Mutating a minibinder against a molybdopterin synthase subunit

The target is the molybdopterin synthase sulfur carrier subunit from Verrucomicrobiota.

Target sequence: MDIKIYYKGQLSMYVDSSIENISLESPISLLDLIKNLSAKKDSEFRNLIFDSQNKLRGSLMIAINNNQVVELSETIIDKDCEITLLPPIAGG

Starting binder, 65 residues: SMSAEERKLYLMIYRYVKNNYEENGLNEDSAERIVRDMADFFGGEVSEETLRKWFEMAFRIIESQ

The two are predicted to dock like this:
Amino acid sequence: MDIKIYYKGQLSMYVDSSIENISLESPISLLDLIKNLSAKKDSEFRNLIFDSQNKLRGSLMIAINNNQVVELSETIIDKDCEITLLPPIAGG
Amino acid sequence: SMSAEERKLYLMIYRYVKNNYEENGLNEDSAERIVRDMADFFGGEVSEETLRKWFEMAFRIIESQ
């Protein structure tokens, strides 16, 4: 399956391209997908996604095919989709 | 009144503003950055003028709680 990731807001500053294309052989949880993406990025990227307890920030906004995801831990990616990430307003 | 699609988008903005308020605190300096980030998230399909109005509506409700 083919997944397209859009990095919005401040996230776009810490990636080589604001659009990333991923091919997967099997289903994955949204949480695990975000963890895998983040592991390949700089600490500034990770700090926008995860809090000091290494949990996804509640102020991170995520959409799949333009539908807001509310229950991240229960969301499974099992077919082609577009995922959009908007980080919190950090560093106020 | 707002259309069903507009209400859906407004609710997304309300939740984003509420979560940022609760986790990070918001002030007037944050408002313009949030509006710009929301405009980016929607790919320009909602104007910054509309997003600013919706942000102000949401923020007033959230502050009053």

All structures here are computed, so every effect on binding is a prediction rather than a measurement.

1. Following M12T, N19T, N24L and D37P, how does the binder compare with the starting design, our first reference? Prediction: It binds worse. No reliable pose emerges. Originally, binder Met12 meets target Gln68, Asn19 hydrogen-bonds to the target's Gly58 backbone, and Asp37 lies against target Leu86 and Ile89. Proline may distort helix 2, but its effect is not isolated.

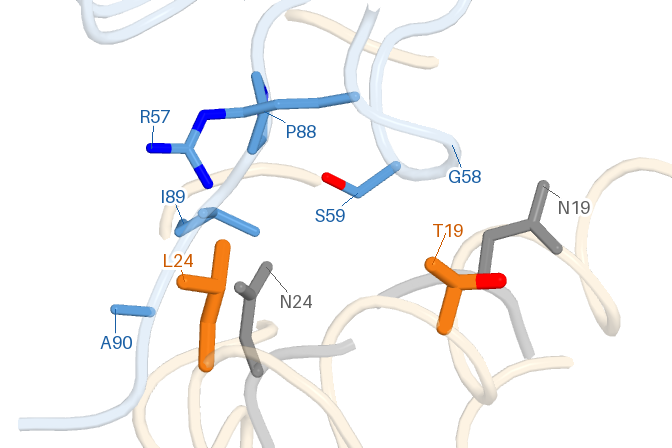
N24L and N19T near target Gly58, Ser59 and Pro88, with old side chains gray, new ones orange and target residues blue. In every panel, a dashed line is a polar contact in that particular model; a bond that most other predictions lack is treated as absent in the text.

2. Would swapping the reference for the D37N variant improve binding? Prediction: Yes, greatly, and it becomes the reference. Binder residue 37 keeps target Leu86 but leaves Ile89, while binder Arg15 gains a hydrogen bond to target Gln68. A neutral amide probably suits this nonpolar patch better than a similarly sized carboxylate.

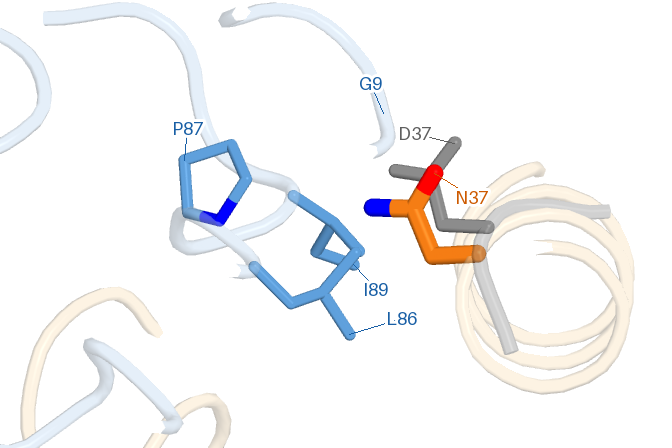
D37N with target Leu86 and Ile89.

3. Do M12Q, N19Q, I34L and D40N make the binder stick better? Prediction: No, binding is much worse, and the reference stays. The variant cannot be placed with confidence. Neutralizing binder Asp40 rules out its salt bridge to target Lys8, a plausible cost, though the other mutations also alter contacting residues.

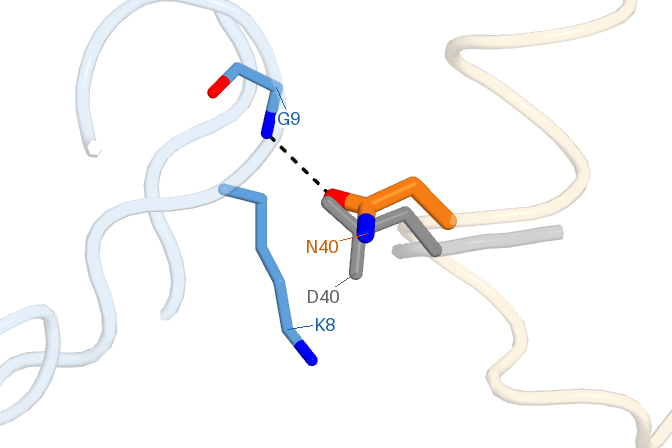
D40N with target Lys8 and Gly9.

4. Consider M12I. Does it raise, lower or preserve binding? Prediction: It lowers it. In helix 1, binder Met12 rests against target Asn67 and Gln68; isoleucine meets target Met61 instead, and binder Lys8 loses its hydrogen bond to Asn67. A flexible, unbranched chain may fit here better, and Met12 stays.

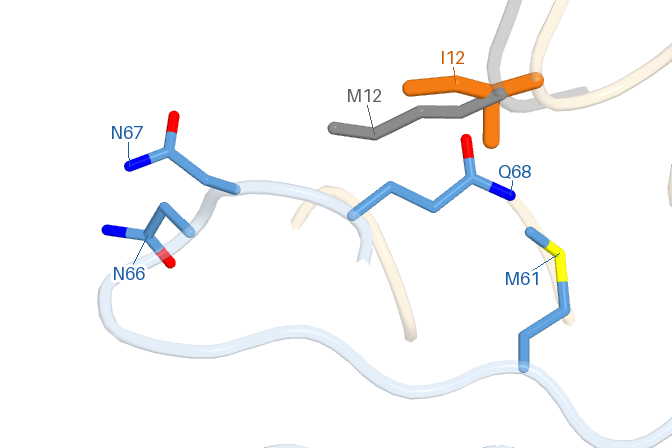
M12I with target Met61, Asn67 and Gln68.

5. Do K8R, R15K, E23A and N37M disrupt association with the target? Prediction: Yes, severely, so they are dropped. Binder Arg8 and Met37 add contacts, but Lys15 loses the hydrogen bond to target Gln68, and Ala23 loses those to target Gly58 and Ser59. The polar losses may outweigh the gains.

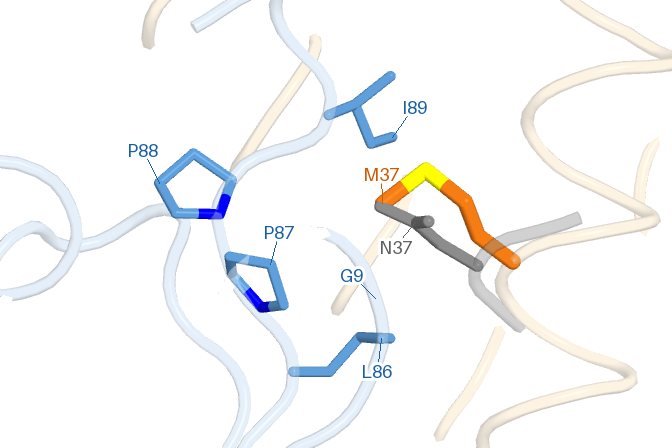
N37M with target Leu86 and Ile89.

6. Following M12F, how does the binder compare with the reference? Prediction: It binds far worse, and Met12 stays. The ring reaches target Met61 and Gln68, but binder Lys8 and Arg15 lose their hydrogen bonds to target Asn67 and Gln68. As with isoleucine, a less adaptable side chain seems to unsettle its neighbors.

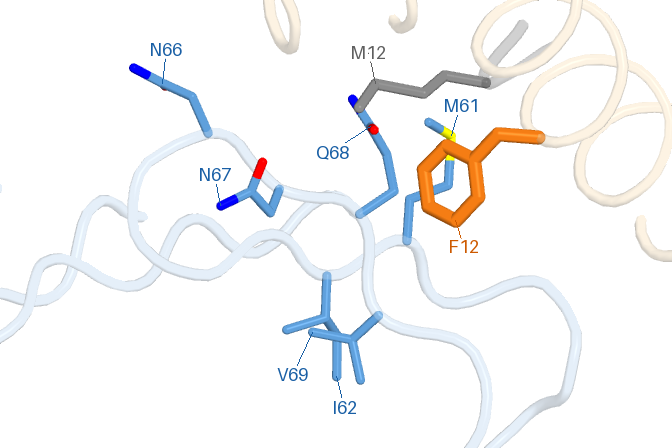
M12F with target Met61, Asn67 and Gln68.

7. Would adopting N20L, N24K, S30Q and R60K improve binding? Prediction: No, it is a major setback, and none is kept. The pose becomes uncertain. Leucine cannot replace binder Asn20's hydrogen bond to the target's Ile89 backbone, while the other positions have little or no target contact. The cause remains unresolved.

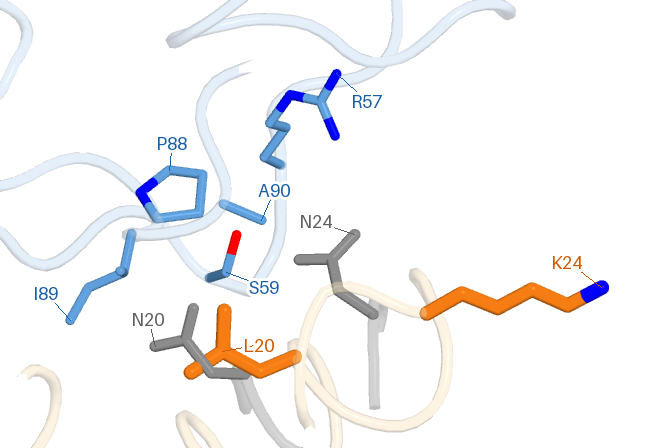
N20L and N24K near target Ser59, Pro88 and Ile89.

8. Does R15N make the binder stick better? Prediction: Yes, binding improves, giving a new reference. Binder Asn15 retains the hydrogen bond to target Gln68 and also nestles against it, while binder Asn20 gains contact with target Ser59. The shorter amide may allow a closer fit.

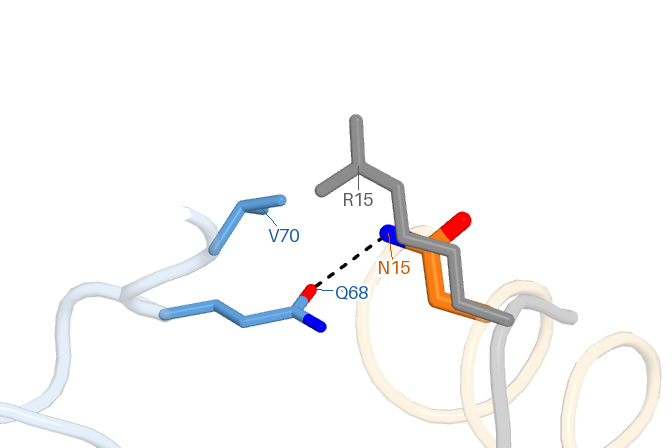
R15N with target Gln68 and Val70.

9. Consider M38K. Does it raise, lower or preserve binding? Prediction: It lowers it sharply, so Met38 stays. No trustworthy pose is found. Binder Met38 only grazes target Leu86, so lost contact explains little; a charge here may disturb the binder's own packing or the nonpolar interface.

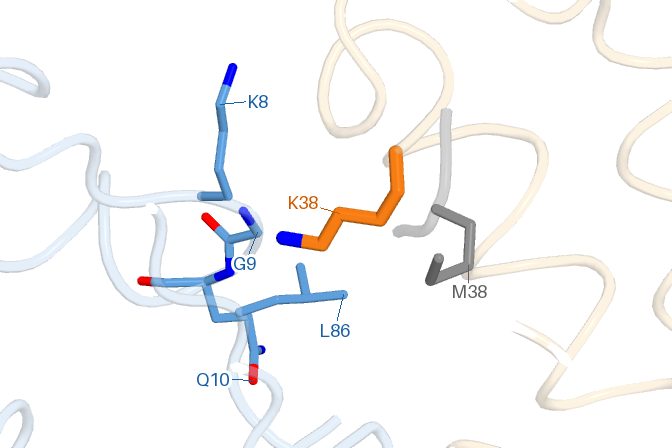
M38K laid onto the earlier design's pose, near target Lys8 and Leu86.

10. Do K8P, Y16F, S30K and F41H disrupt association? Prediction: Yes, badly, and the reference stands. The model finds no convincing placement. Proline removes the binder's Lys8 side chain, which hydrogen-bonds to target Asn66 and Asn67, and Phe16 lacks the hydroxyl that reaches the target's Pro87 backbone. His41 brings polarity to the site by target Met61 and Leu86. Any could contribute.

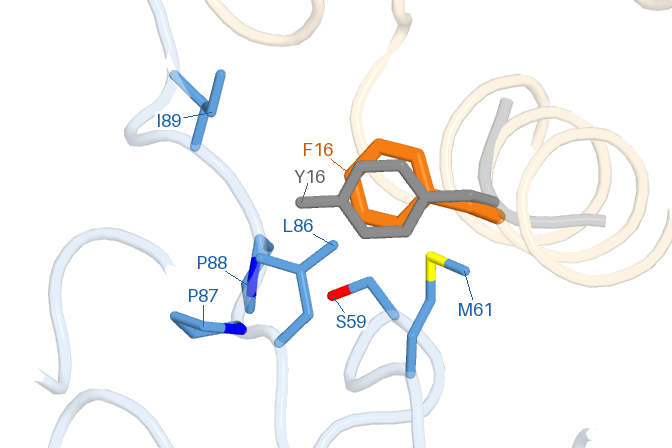
Y16F with target Met61, Leu86 and Pro87.

11. Following E23D, S30G, D40A and F41M, how does the binder compare? Prediction: It binds far worse than the reference, which is retained. Its position on the target is unclear. Alanine cannot form binder Asp40's salt bridge to target Lys8, echoing step 3, and shortening binder Glu23 may put target Gly58 and Ser59 out of reach.

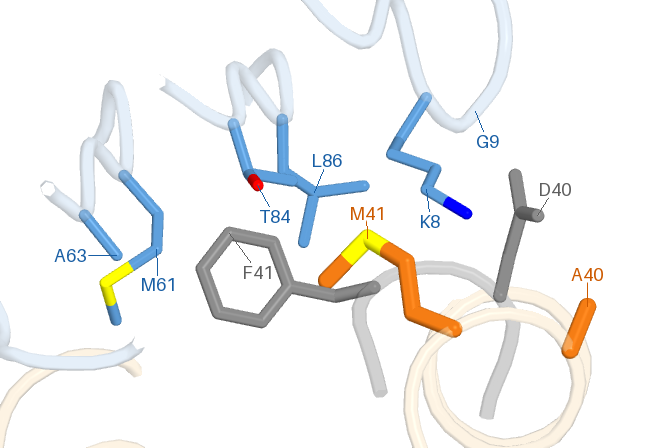
F41M and D40A laid onto the earlier design's pose, near target Lys8, Met61 and Leu86.

12. Would swapping in E23Y, N24D, S30Q and R33D improve binding? Prediction: Yes, and all are carried forward. Binder Tyr23 gives up glutamate's hydrogen bonds but lies against target Gly58, while Asp24 trades contact with target Ala90 for a hydrogen bond to Ser59. Binder Gln30 settles against target Ile89, which residue 33 still touches. Asp24 may compensate for Glu23, but the gain belongs to the group.

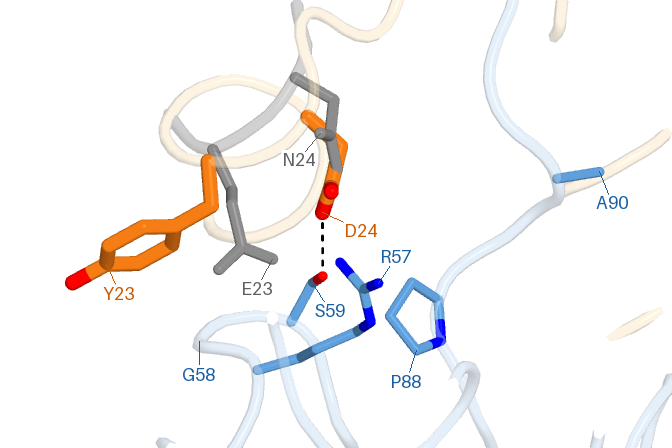
E23Y and N24D with target Gly58, Ser59 and Ala90.

13. Do N15L, Y23H, M38L and G43V make the binder stick better? Prediction: No, binding is much worse, and they are discarded. Binder His23 still meets target Gly58, and Leu38 and Val43 remain marginal. Leu15 cannot hydrogen-bond to target Gln68, and binder Lys8 loses its bond to the target's Asn66 backbone, suggesting that this polar edge loosens.

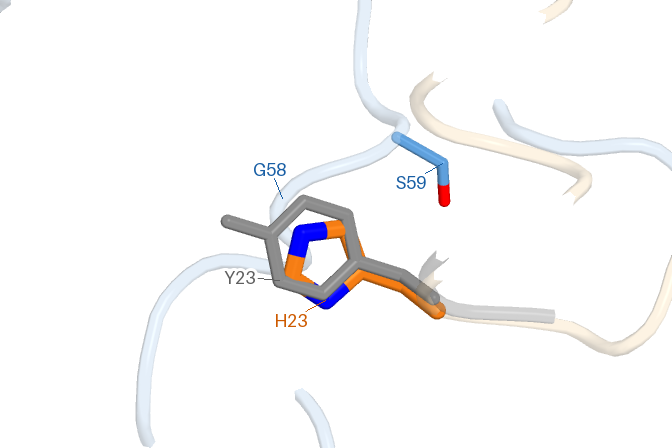
Y23H with target Gly58 and Ser59.

14. Consider K8R, Y16M, L26F and N37L. Do they raise, lower or preserve binding? Prediction: They lower it greatly, leaving the reference unchanged. Binder Arg8, Phe26 and Leu37 keep their predecessors' contacts. Met16 holds target Met61 and Leu86 but loses Ile89 and the Pro87 backbone hydrogen bond, a likely cost, though not an isolated one.

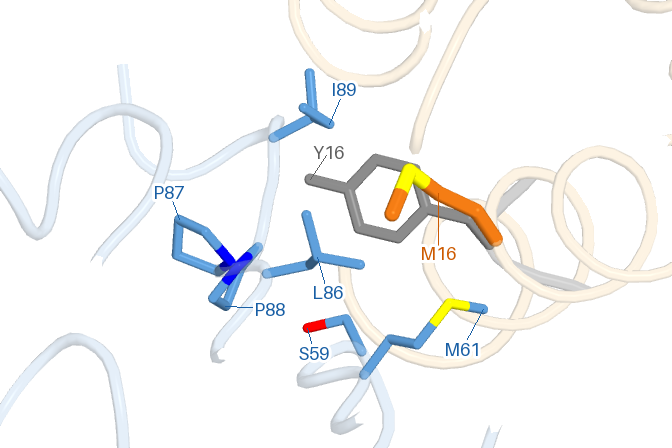
Y16M with target Met61, Leu86, Pro87 and Ile89.

15. Does E22R disrupt association? Prediction: Yes, strongly, so Glu22 stays. Binder Glu22 has no lasting target contact, and arginine merely brushes the target's terminal Gly91 and Gly92. Yet binder Tyr23 leaves target Gly58, and Asp24 loses its bond to Ser59. The charge reversal may shift this end of helix 1.

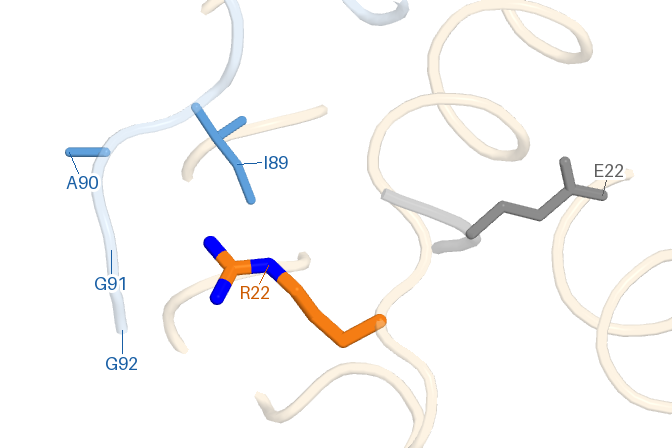
E22R near target Gly91 and Gly92, with the old binder laid onto the new pose.

16. Following N20L, I34V, F41M and G43D, how does the binder compare? Prediction: It binds better and becomes the reference. Binder Leu20 exchanges a hydrogen bond for packing against target Ser59, Pro88 and Ile89, and Val34 keeps Ile89. Met41 retains target Met61, Thr84 and Leu86 but not Ala63, while Asp43 adds a salt bridge to target Lys8. N20L and F41M also appear in steps 7 and 11, so their value may depend on the accompanying mutations.

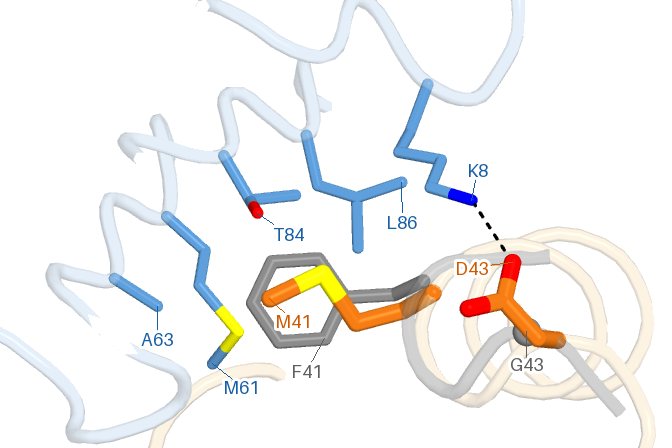
F41M and G43D with target Lys8, Met61, Thr84 and Leu86.

The best design combines steps 2, 8, 12 and 16 and is predicted to bind far better than the start, with a confidently modeled interface.

Final binder: SMSAEERKLYLMIYNYVKNLYEYDGLNEDQAEDVVRNMADMFDGEVSEETLRKWFEMAFRIIESQ

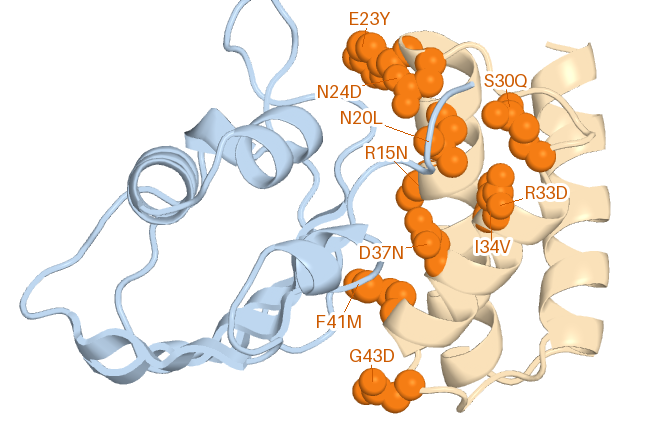
The final complex, target pale blue and binder pale orange, with side chains that differ from the start as orange spheres.

What does this target want from a binder? The predictions favor nonpolar cover for target Met61, Leu86, Pro88 and Ile89, supplied by binder Met12, Tyr16, Leu20, Val34 and Met41, with Tyr16 also hydrogen-bonding to the Pro87 backbone. Around that patch they favor polar partners: binder Lys8 for target Asn66 and Asn67, Asn15 for Gln68, Asp24 for Ser59 with Tyr23 alongside, and Asp40 and Asp43 for target Lys8.

Neutral amides at binder positions 37 and 15 have the clearest support, each from a single mutation; the other gains come in groups. The predictions disfavor isoleucine or phenylalanine at 12, aspartate at 37, lysine at 38 and arginine at 22. Replacing Tyr16 or Asp40, or putting methionine or leucine at 37, also looks risky, though only tested alongside other mutations.